Client: My target is the RiboL-PSP-HEPN domain-containing protein from Candidatus Berkelbacteria: MSKRNKETIEQKIVIGFFRGIWWLITLPFKGLRRKKQLNLEDKKYIILKRQEIESYLKSENHLELRHAVFEADKLVDFVLKKRNYHGETFADRLRSAEKFTTPAVYNNIWQAHKVRNQIAHEDNAAISNQTLKNAINLFLVCLRSI

My starting minibinder is: SNDEKDAALIKKFLEKGIAEGSKAVENGQATDSMIMQLEEQADFLQDLLDDNGPEPELEKVLAQAREMIEMLKAGVAKQEAAAA

Co-folded model of the target and the binder:
């Protein structure tokens, strides 16, 4: 018997427990920070824009994926602005949001924004479609947490 | 009204997400992105119902979306357990 031994089952229970605690930890951050409420019009815009960006994720066209990275970056910044995080740039607003987000969300948005900056500069870095897709997904996963 | 247009739009999105979610659960391809999209859309529909009062057709779609969200969460957990 290879096994689903006791150790494997215990590991799964521990992983499920930390996943549940992670979800609970993020709930208080959302409820405790007095972030500005998004109105229905802003929520609709986010829903529609997410749908548009998700449609690009199905593409293997590099230019469409680069466009989608740019659009996802702008959508995150739209939310940062609507939450009233102060700053003149995306980077400034994200820094203002740091203490009101989890370290994972903060670092993920930074990682994706660095990809956006690389493609914006057109500096010959070979950036794969998978790297572009990963950046888009990082932006989109974090939208509800900021 | 704007709210009627918005309700029709979100109903269409939820129905699409429910259908895609059902296939994904069957195929072992459930994702956190599908969950987040349905949660976002369901929350929006809930806001519309809270503002405009109950509507049986919309409440049915909302219930179906919430059921699909739970199926997707279970699917993701099952897929992660199988990959470990």
């Amino acid at each position: 018997m290879s096994k689903r031994n006791k150790e494997t089952i215990e590991q799964k229970i521990v992983i499920g427990f930390f996943r549940g605690i992670w979800w609970l930890i993020t709930l208080p951050f959302k409820g405790l920070r007095r972030k500005k409420q998004l109105n229905l019009e802003d929520k609709k815009y986010i829903i529609l824009k997410r749908q548009e960006i998700e449609s690009y994720l199905k593409s293997e066209n590099h230019l469409e994926l680069r466009h989608a990275v740019f659009e996802a970056d702008k959508l995150v910044d739209f939310v940062l602005k609507k939450r009233n995080y102060h700053g003149e740039t995306f980077a400034d607003r994200l820094r203002s949001a740091e203490k009101f987000t989890t370290p994972a969300v903060y670092n993920n948005i930074w990682q994706a924004h660095k990809v956006r900056n690389q493609i914006a500069h057109e500096d010959n870095a070979a950036i794969s479609n998978q790297t572009l897709k990963n950046a888009i997904n990082l932006f989109l996963v974090c939208l509800r947490s900021i | 009204s704007n709210d009627e247009k918005d309700a029709a739009l979100i109903k269409k999105f939820l129905e699409k997400g429910i259908a895609e979610g059902s296939k994904a659960v069957e195929n072992g391809q459930a994702t956190d992105s599908m969950i987040m999209q349905l949660e976002e859309q369901a929350d929006f529909l809930q806001d519309l119902l809270d503002d405009n009062g109950p509507e049986p057709e919309l409440e049915k779609v909302l219930a179906q979306a919430r059921e699909m969200i739970e199926m997707l969460k279970a699917g993701v957990a099952k897929q992660e357990a199988a990959a470990a």

Consultant: Every structure and outcome here is predicted, and none comes from measurement.

Client: Does p.Gln41Val/p.Phe44Trp/p.Asp47Phe push the binder's affinity up or down?

Consultant: Far down, by prediction. On the binder's second helix, Phe44 rests against target Leu40, Lys43, Lys44 and Ile47, while Asp47 forms a salt bridge with Lys43. The variant cannot be placed reliably, so no single swap takes the blame. The start remains the incumbent.

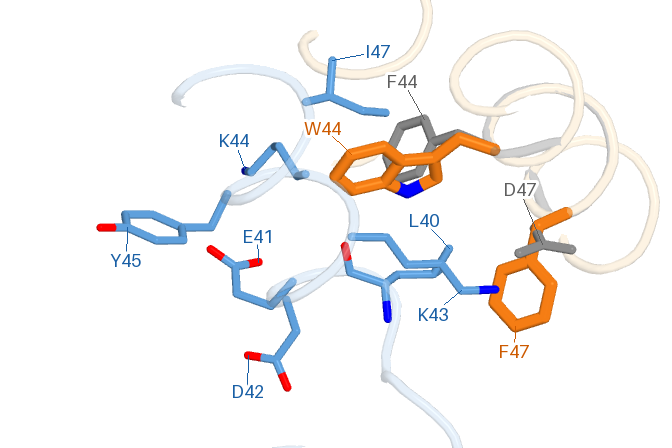
p.Phe44Trp/p.Asp47Phe overlaid on the earlier pose near target Leu40, Lys43 and Lys44, with old side chains gray, new ones orange and target residues blue. Throughout, dashed lines are the polar contacts of just the one model drawn; some don't hold up in repeat predictions, and the text doesn't count them.

Client: What verdict would you give p.Leu9Val/p.Val76Leu?

Consultant: Unfavourable; predicted binding goes down. The binder's first-helix Leu9 grazes target Leu48, which the shorter valine misses. Third-helix position 76 has no lasting target contact either way, but could affect the binder's own packing.

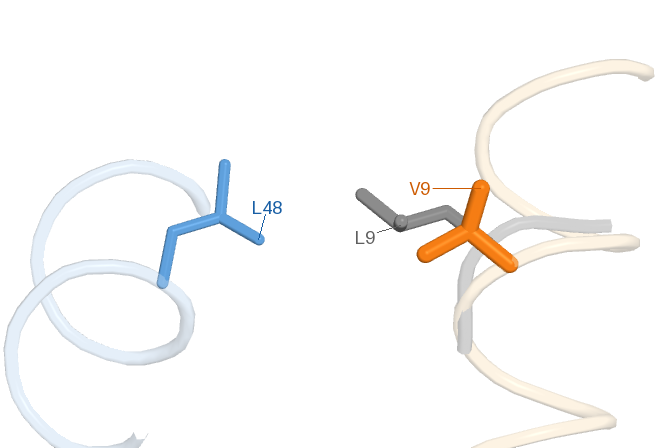
p.Leu9Val beside target Leu48.

Client: Would ordering p.Phe13Leu/p.Gln37Asp/p.Glu40Met give me a better binder?

Consultant: No, an equivalent one is predicted, so the incumbent stays. Binder Leu13 only skims target Ile47, Leu48 and Gln51, where phenylalanine sits snugly. The salt bridge to target Arg50 passes from binder Glu40 to Asp37, and Met40 meets target Ile46, Ile47 and Arg144. Gains and losses may cancel.

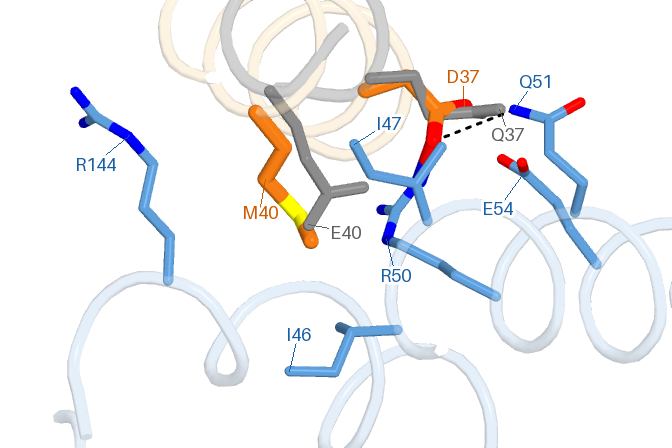
p.Gln37Asp/p.Glu40Met near target Ile46, Arg50, Glu54 and Arg144.

Client: Is the p.Phe13Leu/p.Gln37Ser variant predicted to bind more strongly?

Consultant: Yes, it appears to, and it becomes the incumbent. First-helix Leu13 leans on target Gln51. Second-helix Ser37 largely gives up glutamine's contacts with target Arg50, Gln51 and Glu54, while binder Asp32 reaches target Val141. Smaller side chains may let the helices settle better, though neither swap is isolated.

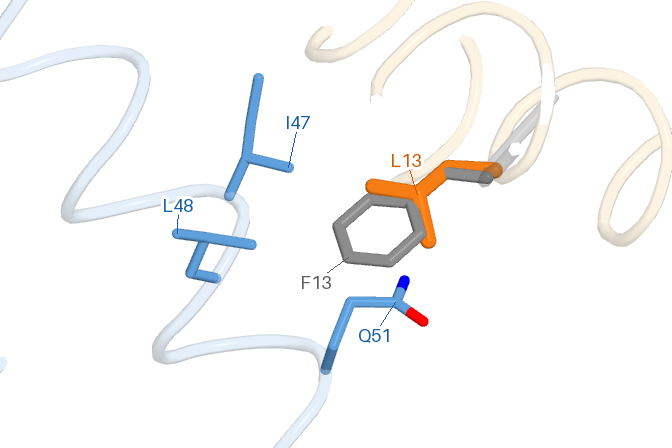
p.Phe13Leu beside target Ile47, Leu48 and Gln51.

Client: Does p.Glu39Val/p.Phe44Tyr/p.Asp47Asn move affinity up or down?

Consultant: Down, in the model. Binder positions 39 and 47 lose their salt bridges to target Arg144 and Lys43. The binder docks differently, with Tyr44 against target Leu63, suggesting that the replaced residues together help hold the original orientation.

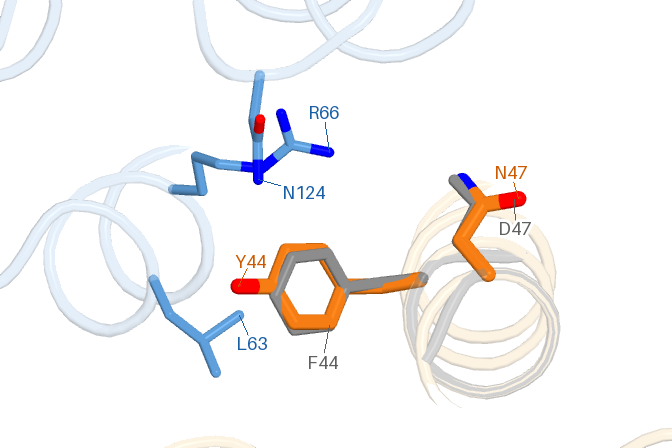
p.Phe44Tyr/p.Asp47Asn near target Leu63, Arg66 and Asn124, with the old binder overlaid on the new pose.

Client: What is your verdict on p.Met36Ser/p.Ser37Asp/p.Asp47Ser?

Consultant: Unfavourable; computed binding falls. Binder position 36 trades packing against target Val141 and Arg144 for a hydrogen bond to Arg50, and position 47 trades its salt bridge to target Lys43 for a hydrogen bond. Binder Asp37 pairs with target Arg50, apparently without covering the losses.

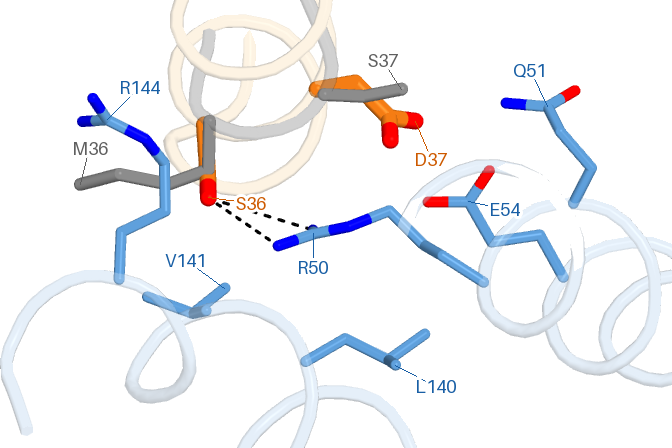
p.Met36Ser/p.Ser37Asp near target Arg50, Glu54, Val141 and Arg144.

Client: Would p.Asp43Gly give me a better binder?

Consultant: No, a worse one is predicted. Binder Asp43 bridges to target Arg144, whereas glycine makes no lasting contact. Glycine also tends to destabilise helices, so both the missing charge and a looser second helix could matter.

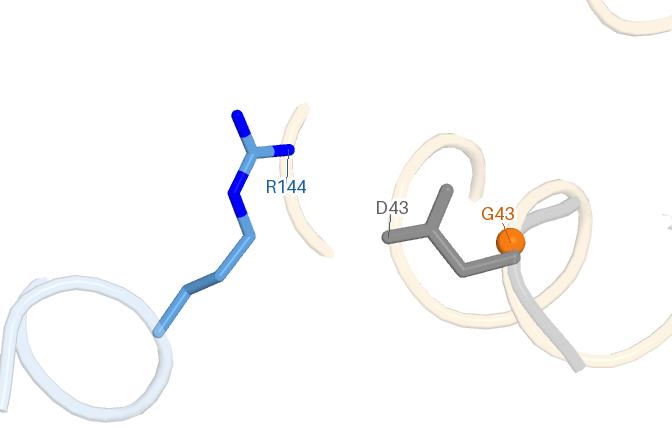
p.Asp43Gly beside target Arg144.

Client: Is p.Asp3Tyr/p.Gln41Leu predicted to bind more strongly?

Consultant: No, it appears weaker. Binder Tyr3 loses aspartate's faint touch on target Leu40, and Leu41 lies against target Ile47 as glutamine does. Elsewhere, links to target Glu54, Val141 and Arg144 disappear, which may be the cost.

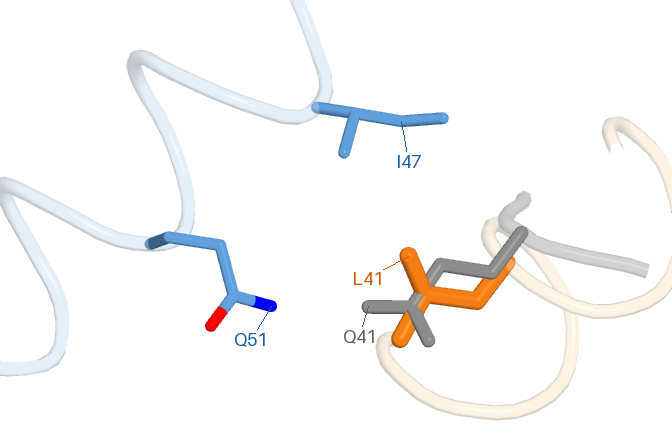
p.Gln41Leu beside target Ile47 and Gln51.

Client: Which way does p.Glu40Phe push affinity?

Consultant: Down, by prediction. Midway along the binder's second helix, Glu40 bridges to target Arg50. Phenylalanine contacts target Lys43, Ile46, Ile47 and Arg144 but forfeits that bridge, and binder Ile10 and Asp32 lose their packing. Here the added nonpolar surface seems too little compensation.

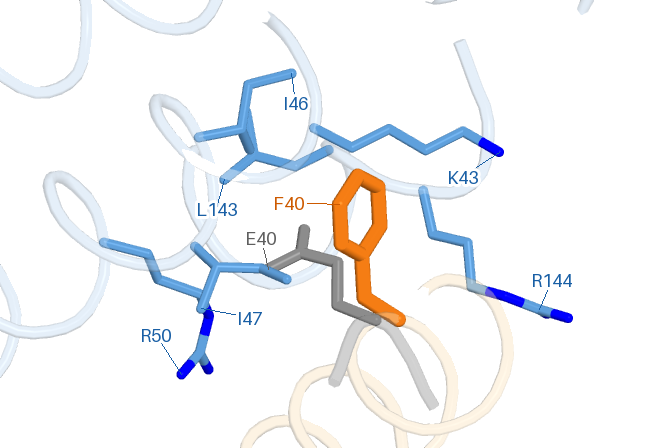
p.Glu40Phe among target Lys43, Ile46, Ile47, Arg50 and Arg144.

Client: How would you judge p.Asp3Leu/p.Asp47Leu?

Consultant: Unfavourable; modelled binding drops. Binder Leu47 still touches target Leu40 and Lys43 but cannot pair with the lysine's charge, and Leu3 has no stable target contact. The lost salt bridge is a plausible cause, though the swaps come together.

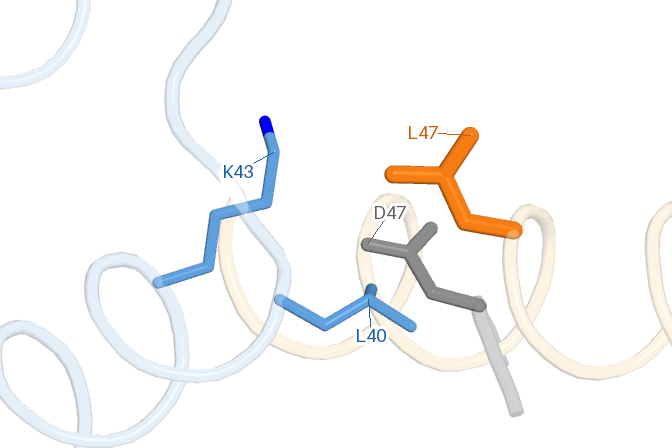
p.Asp47Leu beside target Leu40 and Lys43.

Client: Would ordering p.Ser33Leu improve on what I have?

Consultant: Yes, a better binder is predicted, and it becomes the incumbent. Early in the second helix, serine hydrogen-bonds to target Glu54. Leucine lies along that glutamate and reaches target Leu140 and Val141. Covering this nonpolar patch is probably worth more than a hydrogen bond that competes with water.

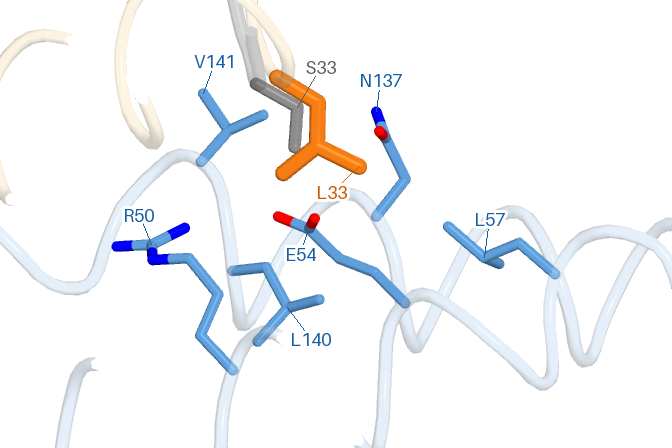
p.Ser33Leu near target Glu54, Leu140 and Val141.

Client: Is p.Ser37Tyr/p.Glu40Gln expected to bind more strongly?

Consultant: No, it appears far weaker. In the incumbent, Ser37 hydrogen-bonds to target Gln51 and Glu40 bridges to target Arg50. Tyrosine may crowd the site while glutamine removes the charge, but the variant has no trustworthy placement to check that against.

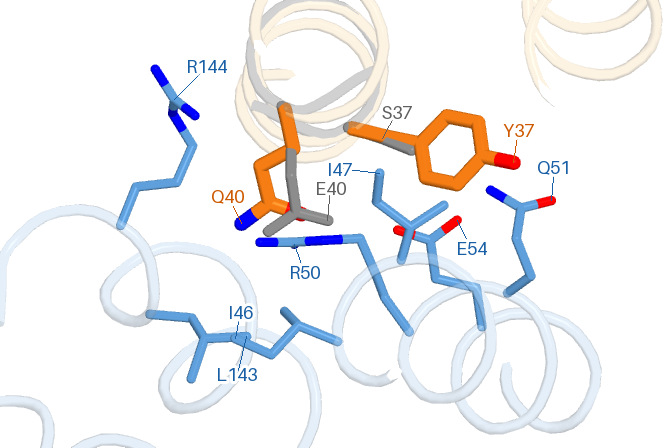
p.Ser37Tyr/p.Glu40Gln overlaid on the earlier pose near target Ile47, Arg50 and Gln51.

Client: I'd welcome your opinion on whether p.Leu33Phe/p.Met36Asp sends affinity up or down.

Consultant: Sharply down, in the prediction. Binder Phe33 keeps target Glu54 and Leu140 but loses Val141, and Asp36 only brushes the area where methionine rests on target Arg144. A short, charged side chain probably suits this partly nonpolar surface poorly, though either swap could contribute.

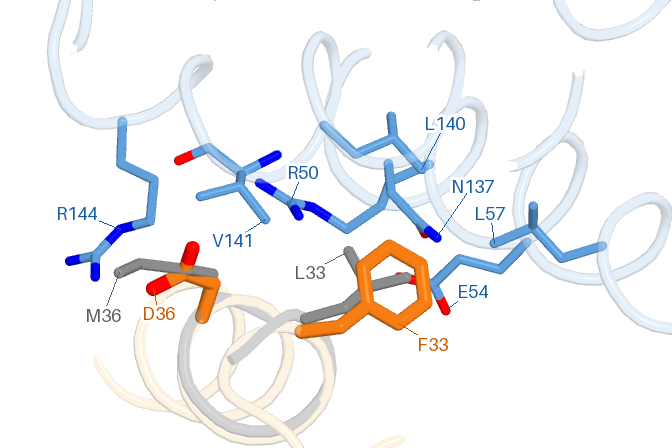
p.Leu33Phe/p.Met36Asp near target Glu54, Leu140, Val141 and Arg144.

Client: What verdict does p.Leu9Met/p.Ile10Val/p.Ser37Asp get?

Consultant: Favourable; predicted binding rises, making this the incumbent. Binder Met9 keeps contact with target Leu48, while Val10 eases off target Ile47. Binder Asp37 bridges to target Arg50 despite the like charge of nearby Glu54, and binder Glu40 switches its bridge to target Arg144. That rearrangement may help, but Asp37 also appears in variants that do not improve, so it cannot take sole credit.

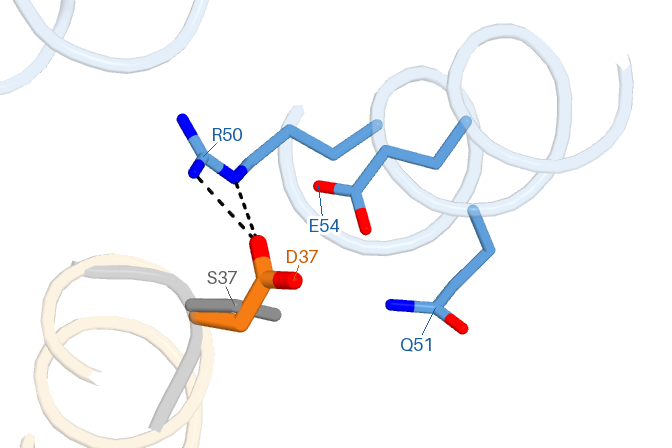
p.Ser37Asp near target Arg50, Gln51 and Glu54, with the old binder overlaid on the new pose.

Client: Would p.Leu33Tyr/p.Glu39Trp/p.Glu80Thr be a better binder to order?

Consultant: No, a worse one is expected. The binder shifts, and Tyr33 leaves target Leu140 and Val141 for Leu57 and Asn137. Binder Trp39 touches target Arg144 without glutamate's salt bridge, and third-helix Thr80 makes no lasting contact. Lost nonpolar packing and lost charge pairing could both matter.

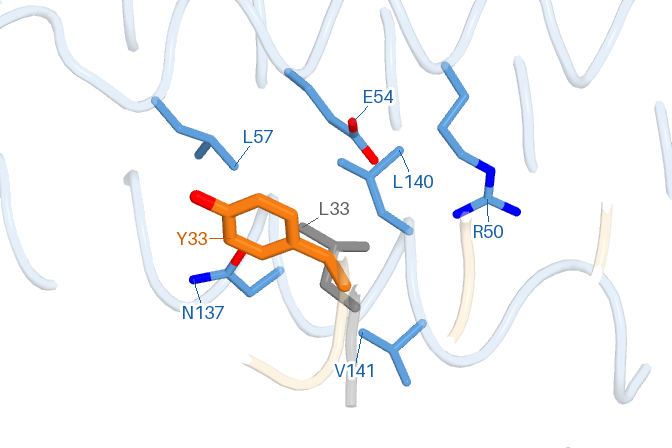
p.Leu33Tyr near target Leu57, Asn137, Leu140 and Val141.

Client: Is p.Glu40Phe/p.Glu55Asn predicted to bind more strongly?

Consultant: Yes, it appears to, and it takes over as incumbent. Binder Phe40 nestles among target Ile46, Arg50, Leu143 and Arg144, and binder Asp43 moves its bridge to target Lys43. Phenylalanine may fare better now because binder Asp37 already pairs with Arg50. Loop residue 55 has no stable target contact, but removing its charge could also contribute.

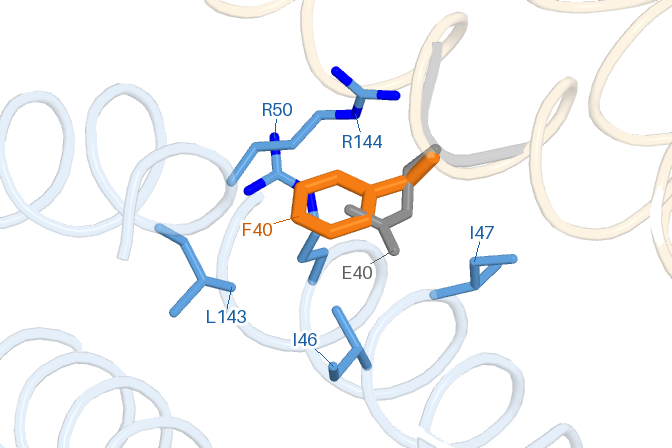
p.Glu40Phe among target Ile46, Arg50, Leu143 and Arg144.

Client: Which variant ranks highest overall?

Consultant: That one, predicted to bind far better than the start. It carries p.Leu9Met/p.Ile10Val/p.Phe13Leu/p.Ser33Leu/p.Gln37Asp/p.Glu40Phe/p.Glu55Asn and reads: SNDEKDAAMVKKLLEKGIAEGSKAVENGQATDLMIMDLEFQADFLQDLLDDNGPNPELEKVLAQAREMIEMLKAGVAKQEAAAA

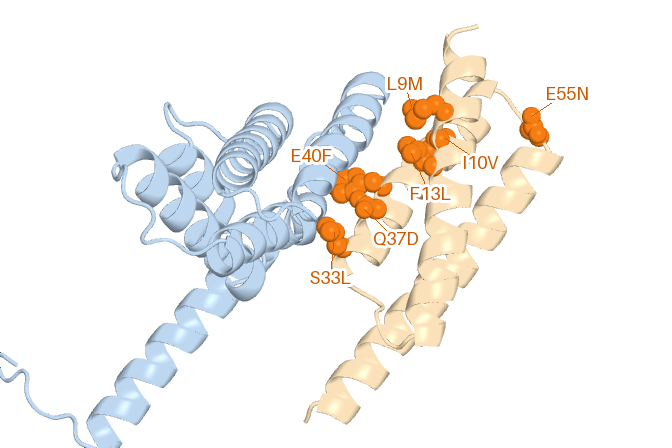
The final complex, with the target pale blue, the binder pale orange and side chains that differ from the start as orange spheres.

Client: What does this target want from a binder?

Consultant: The predictions favour a second helix that carries most of the interface with nonpolar side chains: Leu33 on target Leu140 and Val141, Met36 on target Val141 and Arg144, and Phe44 between target Leu40 and Ile47. From the first helix, Met9 and Leu13 cover target Leu48 and Gln51.

They also favour acids facing the target's positive charges, with binder Asp37 at Arg50, Asp43 and Asp47 at Lys43, and Asp6 at Lys44. Binder Phe40 is favoured in a design where target Arg50 has another acidic partner.

They discourage glycine at binder position 43 and leaving target Arg50 unpaired. On the less certain evidence of combined swaps, they also disfavour aromatics at binder position 33, small polar residues at 36, tyrosine at 37, larger rings at 44 and losing the acid at 47.